Mutations in a nanobody designed against an isochorismatase

The target is an isochorismatase from Actinomycetes, possibly a single domain of it. The site spans two helical stretches and a loop, combining hydrophobic side chains, exposed backbone and positive charges.

Target sequence: MSVKEELRTTVAGIVGADPASVADDDNLVVLGLGSLEMMRLVTKWRRAGLKVEFRDLAAAPTIAAWSERLEEARA

Starting nanobody (VHH), the binder: EVQLVESGGGLVQAGGSLRLSCAASGFTSSDYSMTWYRQAPGKEREWVAAINGNGILNYADSVKGRFTISRDNSKNTVYLQMNSLKPEDTAVYYCNVAIFDDDDNLGYYWGQGTQVTVSS

Predicted structure:
């Protein structure tokens, strides 16, 4: 499963949406992803060794932007 | 311990109705998005409907107008009312929730499923 598909499934599960309906450029905050959930995801990823920052994710809350950062952090 | 238990499935004629229940324990279901999925033999699991922590309802196009998701917080239970059932609704129906634990790990929890069979 790709980084984008993992993110899509994760966000959809949190906000109660069909994963197939979450577009890459949809604003995840508008879809219902709150700052608390966002911080918890950042913490989870940082514990897995990924170098991601809350401010960077909050500045561009989309599947596209987040997948790019997660791919860069895994490289 | 987080548990989800589905019930209410059965055999019904096309055009009939069933109400499924998803009884939750180990967490307060109204704080989370509760989701129904279904899976027919030989097919991929399909998202059906969800009710989120704010009470917003979402449905797959294939069930809109026929299925209604609802929640009874006093019983910690989510329901799926299925009307105008069709043979293509035949599947095992699963309830699902995604919950962050105290360590910010996201866990996905599934029930055992309940079989719905719609005869023509």
């Amino acid at each position: 499963m790709s980084v984008k598909e993992e993110l899509r499934t994760t966000v959809a599960g949190i906000v109660g949406a069909d994963p197939a309906s979450v577009a890459d450029d949809d604003n995840l905050v508008v879809l219902g992803l709150g700052s608390l959930e966002m911080m918890r995801l950042v913490t989870k990823w940082r514990r897995a060794g990924l170098k991601v920052e809350f401010r960077d994710l909050a500045a561009a809350p989309t599947i596209a932007a987040w997948s790019e950062r997660l791919e860069e952090a895994r490289a | 311990e987080v548990q989800l238990v589905e019930s209410g499935g059965g055999l019904v004629q096309a055009g009939g109705s069933l109400r499924l229940s998803c009884a939750a324990s180990g967490f307060t279901s109204s704080d989370y998005s509760m989701t129904w999925y279904r899976q027919a033999p030989g097919k991929e699991r399909e998202w059906v409907a969800a009710i989120n922590g704010n009470g917003i309802l979402n449905y797959a196009d294939s069930v809109k107008g026929r299925f209604t998701i609802s929640r009874d917080n006093s019983k910690n239970t989510v329901y799926l009312q299925m009307n105008s059932l069709k043979p293509e609704d035949t599947a095992v129906y699963y309830c699902n929730v995604a919950i962050f634990d105290d360590d910010d790990n996201l866990g996905y929890y599934w029930g055992q499923g309940t079989q719905v069979t719609v005869s023509s």

Numbering runs sequentially along each chain, without an antibody scheme. All structures and changes in binding are computed, not measured. Each variant is made from and compared with the reference, the best design so far.

1. Would S33D with D104F be a gain or a loss for binding? Result: A large predicted loss. In the reference, binder S33 in CDR1 hydrogen-bonds to the backbone of target I14 and G16, while D104 in CDR3 contacts target T43 and forms a salt bridge with R40. The variant cannot be placed reliably, and neither mutation can be blamed alone.

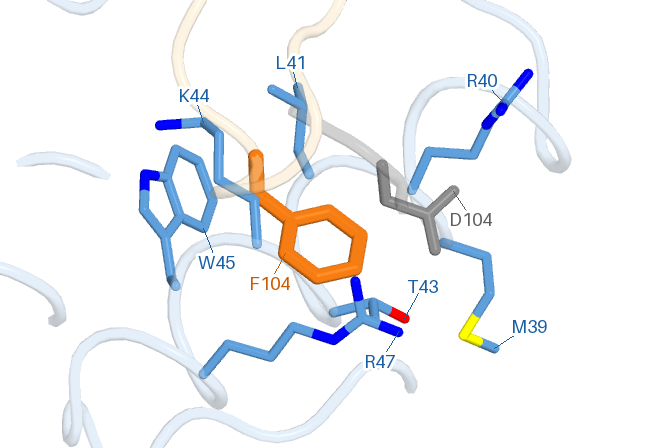
D104F laid onto the reference pose near target R40 and T43, with the old side chain gray, the new one orange and target residues blue. Only one of the repeated predictions is pictured each time, with dashes for its possible hydrogen bonds; the text follows the consensus of the predictions, so the two can differ.

2. Does F100Q make the binder stick better? Result: No, predicted binding worsens. In CDR3, F100 rests against target I14, E37, R40 and L41. With glutamine the pose is uncertain, which suggests that this partly hydrophobic patch prefers a nonpolar partner.

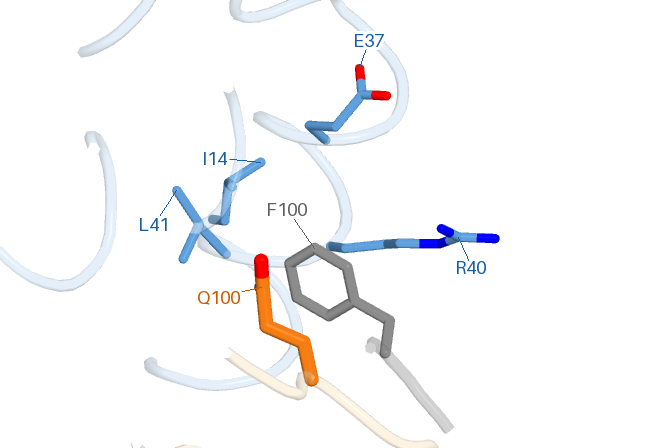
F100Q beside target I14, E37, R40 and L41.

3. Does N52W with F100D reduce binding? Result: Yes, predicted binding falls sharply. Binder N52 in CDR2 only grazes target V15, and the variant has no dependable pose. Putting a charge beside target I14 and L41 is plausibly costly, but the bulky tryptophan may also contribute.

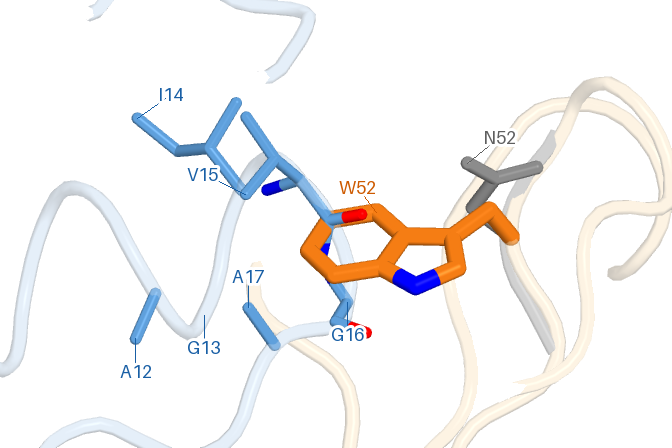
N52W laid onto the reference pose near target I14, V15 and G16.

4. How does D104Y stack up against the reference? Result: Roughly level in predicted binding, so it is not kept. Tyrosine gives up the salt bridge but lies along target R40, T43, K44 and R47, while binder F100 loses target E37. Broader contact may offset the lost charge pairing.

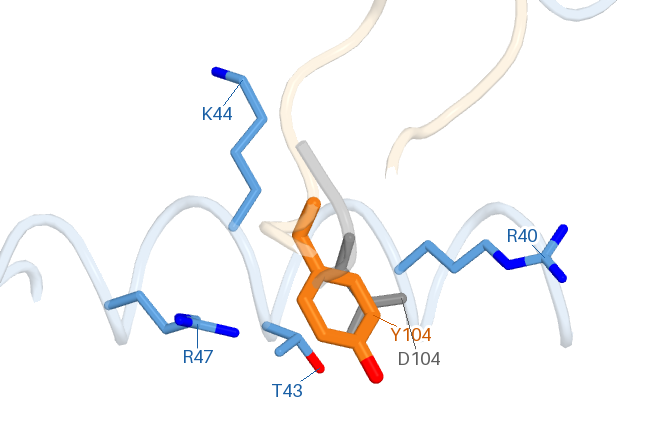
D104Y beside target R40, T43, K44 and R47.

5. Does A98Y with D104S weaken or strengthen the association? Result: It is predicted to strengthen it, and this becomes the reference. In CDR3, Y98 presses against target G13, which alanine hardly reaches, and S104 keeps contact with target R40 and T43 without the salt bridge. Binder L106 trades target I14 for K44, and F100 loses target E37. Neither mutation can be credited alone.

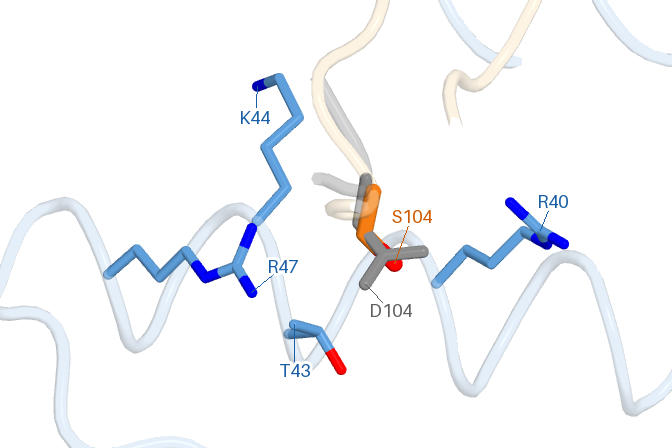
D104S beside target R40, T43, K44 and R47.

6. What would you expect from A50P? Result: Expect much weaker binding. Binder A50 in CDR2 sits against target G16, and with proline no reliable pose emerges. Proline restricts the backbone and lacks an amide hydrogen, so it may distort this part of the binder.

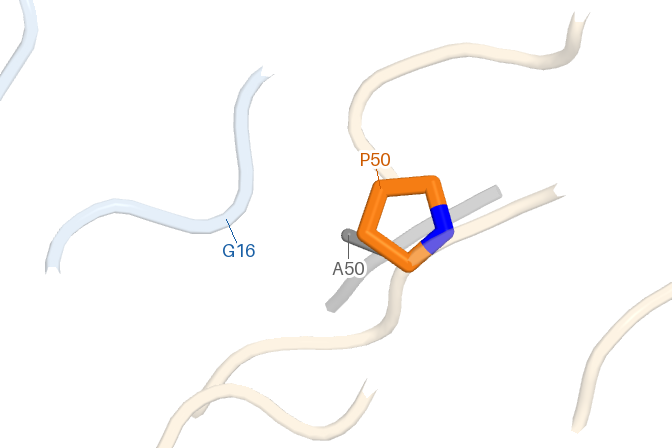
A50P beside target G16.

7. Would N105F be a gain or a loss? Result: A large predicted loss. In CDR3, N105 only brushes target R47, whereas phenylalanine meets target W45, L50, L70 and R74 in a shifted pose. Binder Y98 moves from target G13 to I14 and L41, and hydrogen bonds to target V15 and R40 disappear. The new hydrophobic contacts apparently fail to repay that disruption.

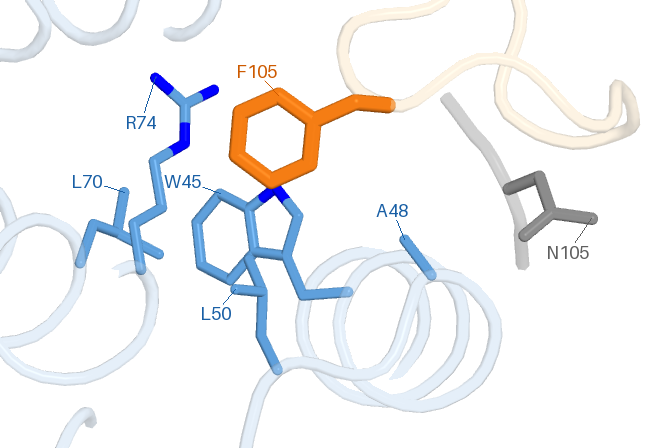
N105F near target W45, L50, L70 and R74, with the old binder laid onto the new pose.

8. Does Y98V with S104R make the binder stick better? Result: No, predicted binding worsens. Valine still meets target G13, but arginine leaves target R40 and T43 and merely skims R47. Hydrogen bonds to target V15 and R40 vanish, though one forms to T10. Repulsion from this basic helix is plausible, but the two mutations' effects are not separated.

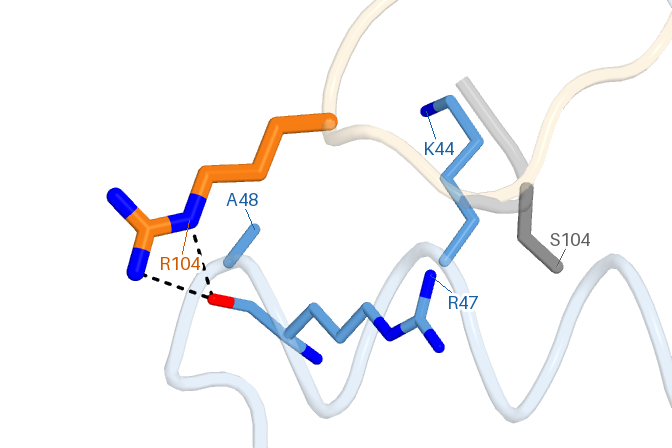
S104R near target K44, R47 and A48, with the old binder laid onto the new pose.

9. Does F100S reduce binding? Result: Yes, it is predicted to. Phenylalanine covers target I14, R40 and L41, while serine scarcely reaches R40. Binder D101 and D103 lose their backbone hydrogen bonds to target R40 and R47. Despite new contacts elsewhere, the patch again seems to need hydrophobic cover.

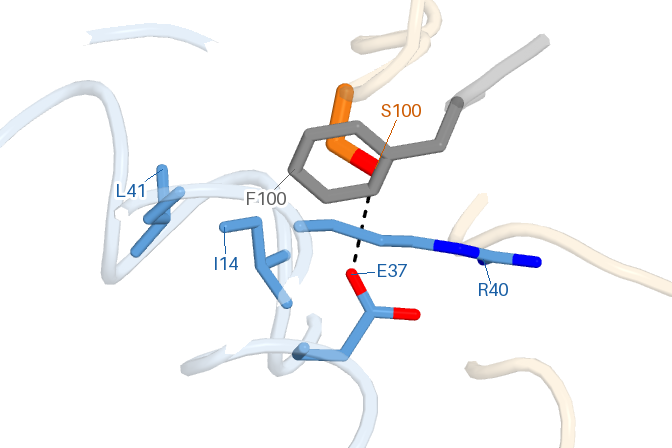
F100S beside target I14, E37, R40 and L41.

10. How does D103S compare with the reference? Result: About level in predicted binding, and D103 stays. Either residue at this CDR3 position hydrogen-bonds to target R47 through its own backbone, which probably explains why the swap matters little.

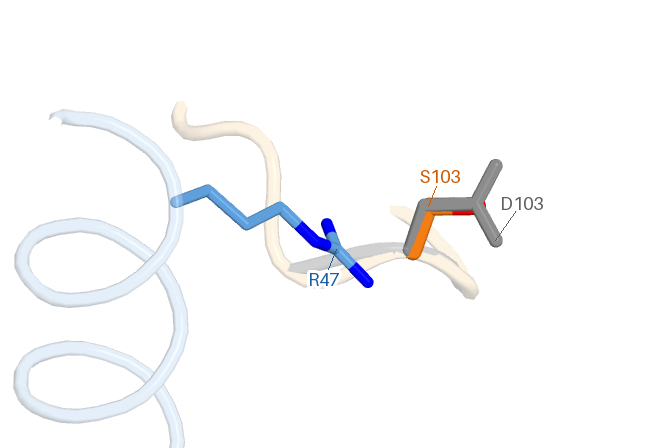
D103S beside target R47.

11. Does S33A weaken or strengthen the association? Result: It strengthens the modelled association and is carried forward. Serine's hydrogen bonds to the backbone of target I14, V15 and G16 give way to nonpolar contact with V15, and binder Y98 gains target I14. A small, snug side chain may be worth more here than a hydroxyl that must shed water to bond.

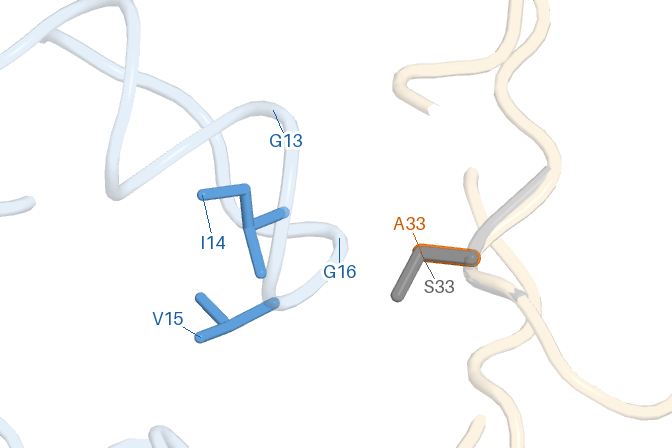
S33A beside target G13, I14, V15 and G16.

12. What would you expect if Y108R were applied? Result: Expect stronger binding, which makes this the reference. At this CDR3 position, tyrosine only grazes target T10 and arginine only grazes T9. These contacts do not explain the gain.

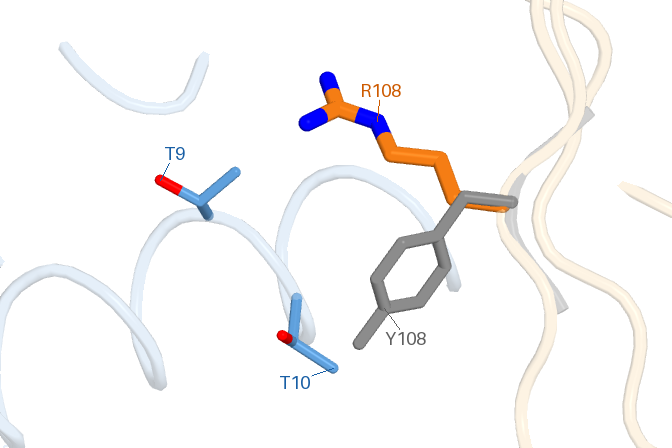
Y108R beside target T9 and T10.

13. Would A33P with Y98F be a gain or a loss? Result: A predicted loss. Proline touches target G16 as well as V15, and phenylalanine keeps tyrosine's contacts with target T10, G13 and I14. Binder R108 gains bonds to target E6 and T10, but binder N58 loses its hydrogen bond to target G16. Proline's rigidity or the missing hydroxyl could be responsible.

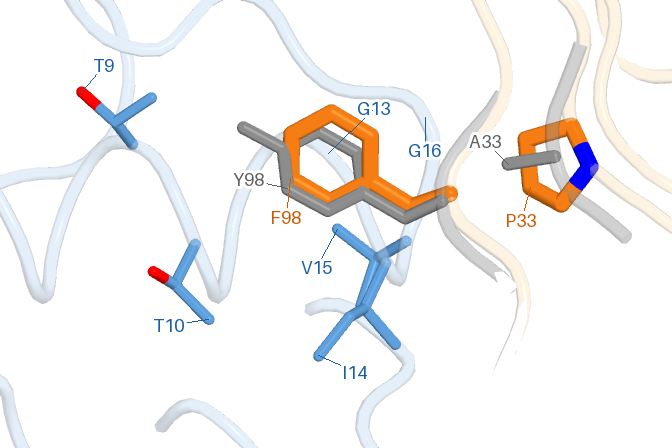
A33P and Y98F beside target T10, G13, I14, V15 and G16.

14. Does S104Q help the binder stick to the target? Result: No, computed binding is weaker. Glutamine keeps serine's contacts with target R40 and T43 and adds a hydrogen bond to R40, so the contacts leave the loss unexplained.

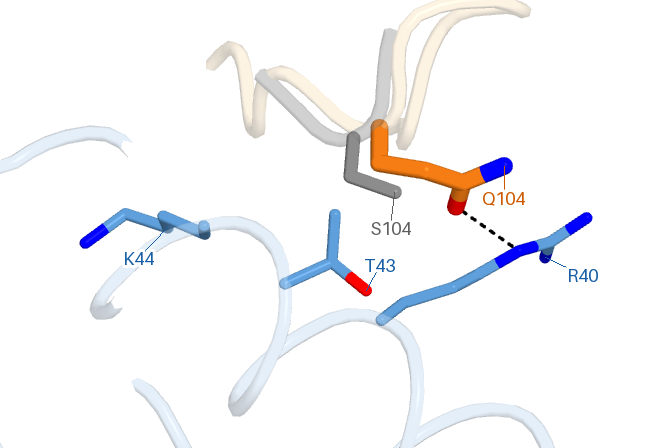
S104Q beside target R40, T43 and K44.

15. Does L106E reduce binding? Result: Yes, the predicted drop is large. In CDR3, leucine's packing against target K44 becomes a salt bridge, and binder D101 gains another with target R40. However, binder D103 loses its bond to target R47, and S104 leaves target R40 and T43. The charge pairs seem a poor substitute for the earlier fit.

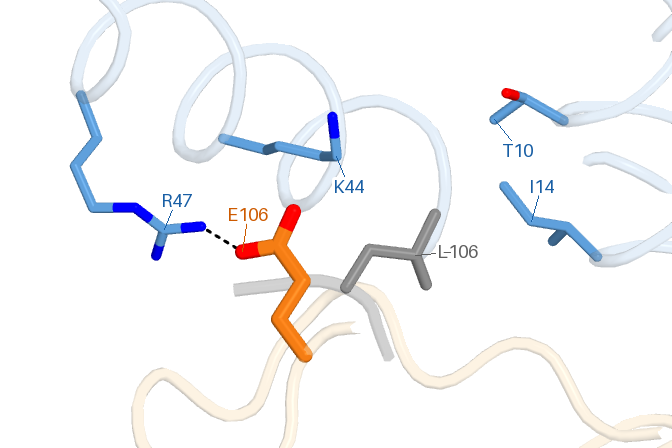
L106E beside target T10, I14, K44 and R47.

16. How does N58T stack up against the reference? Result: Roughly level in the prediction, so N58 stays. Both side chains at this CDR2 position hydrogen-bond to the backbone of target G16, so threonine appears to do the same job.

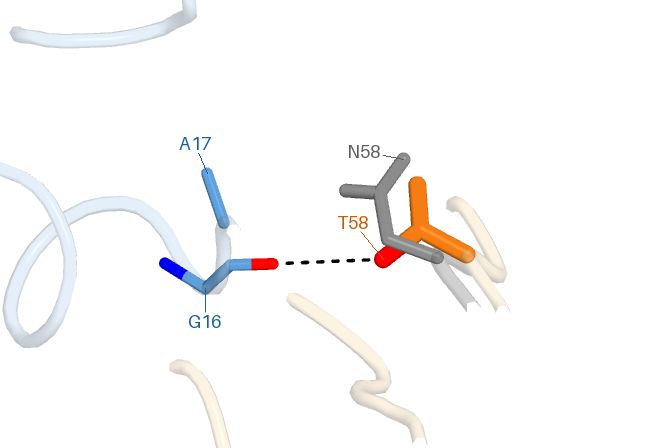
N58T beside target G16 and A17.

17. Does F100L weaken or strengthen the association? Result: It is predicted to strengthen it greatly, and is kept. Leucine loses target I14, retains R40 and L41, adds E37, and bonds to R40 through its own backbone. Binder Y98 gains target T9, and S104 hydrogen-bonds to the backbone of target R40. A smaller hydrophobic side chain may let CDR3 settle more closely against the helix.

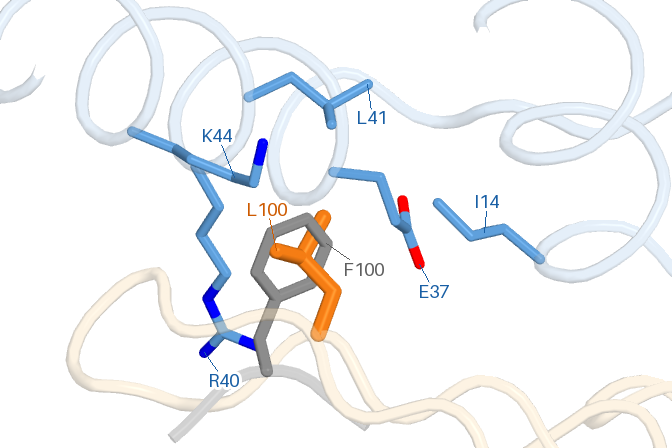
F100L beside target I14, E37, R40, L41 and K44.

The best design overall carries S33A, A98Y, F100L, D104S and Y108R. It has a confidently modelled interface and is predicted to bind far better than the starting nanobody.

Final sequence: EVQLVESGGGLVQAGGSLRLSCAASGFTSSDYAMTWYRQAPGKEREWVAAINGNGILNYADSVKGRFTISRDNSKNTVYLQMNSLKPEDTAVYYCNVYILDDDSNLGRYWGQGTQVTVSS

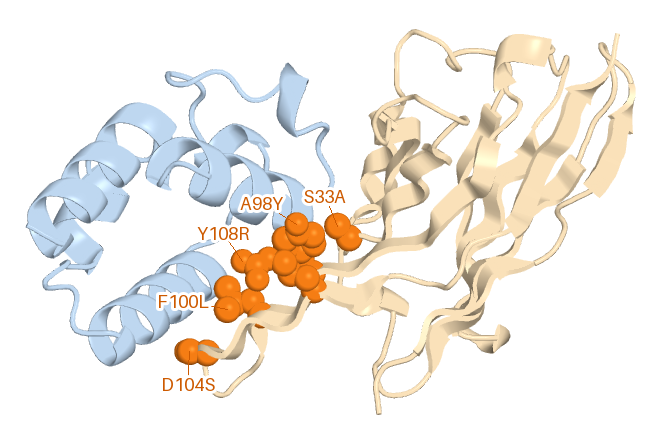
The final complex, with the target pale blue, the binder pale orange and side chains that differ from the start as orange spheres.

The predictions favor a binder whose CDR3 covers both helices. Position 100 does best with a hydrophobic side chain, leucine above phenylalanine, against target E37, R40 and L41. Binder Y98 lies over target T9, T10, G13 and I14, and is favored together with S104. Binder residues 101 to 105 make polar bonds to target R40 and R47, while L106 rests against target K44. Arginine is preferred to tyrosine at 108, for unclear reasons.

Around the target's loop, the predictions favor alanine at binder positions 33 and 50 and accept either asparagine or threonine at 58. Framework W47, never varied, covers target A17, D18 and P19.

They disfavor polar residues at binder position 100, proline at 50, glutamine at 104, phenylalanine at 105 and glutamate at 106. An added salt bridge or hydrogen bond does not by itself promise better predicted binding at this site.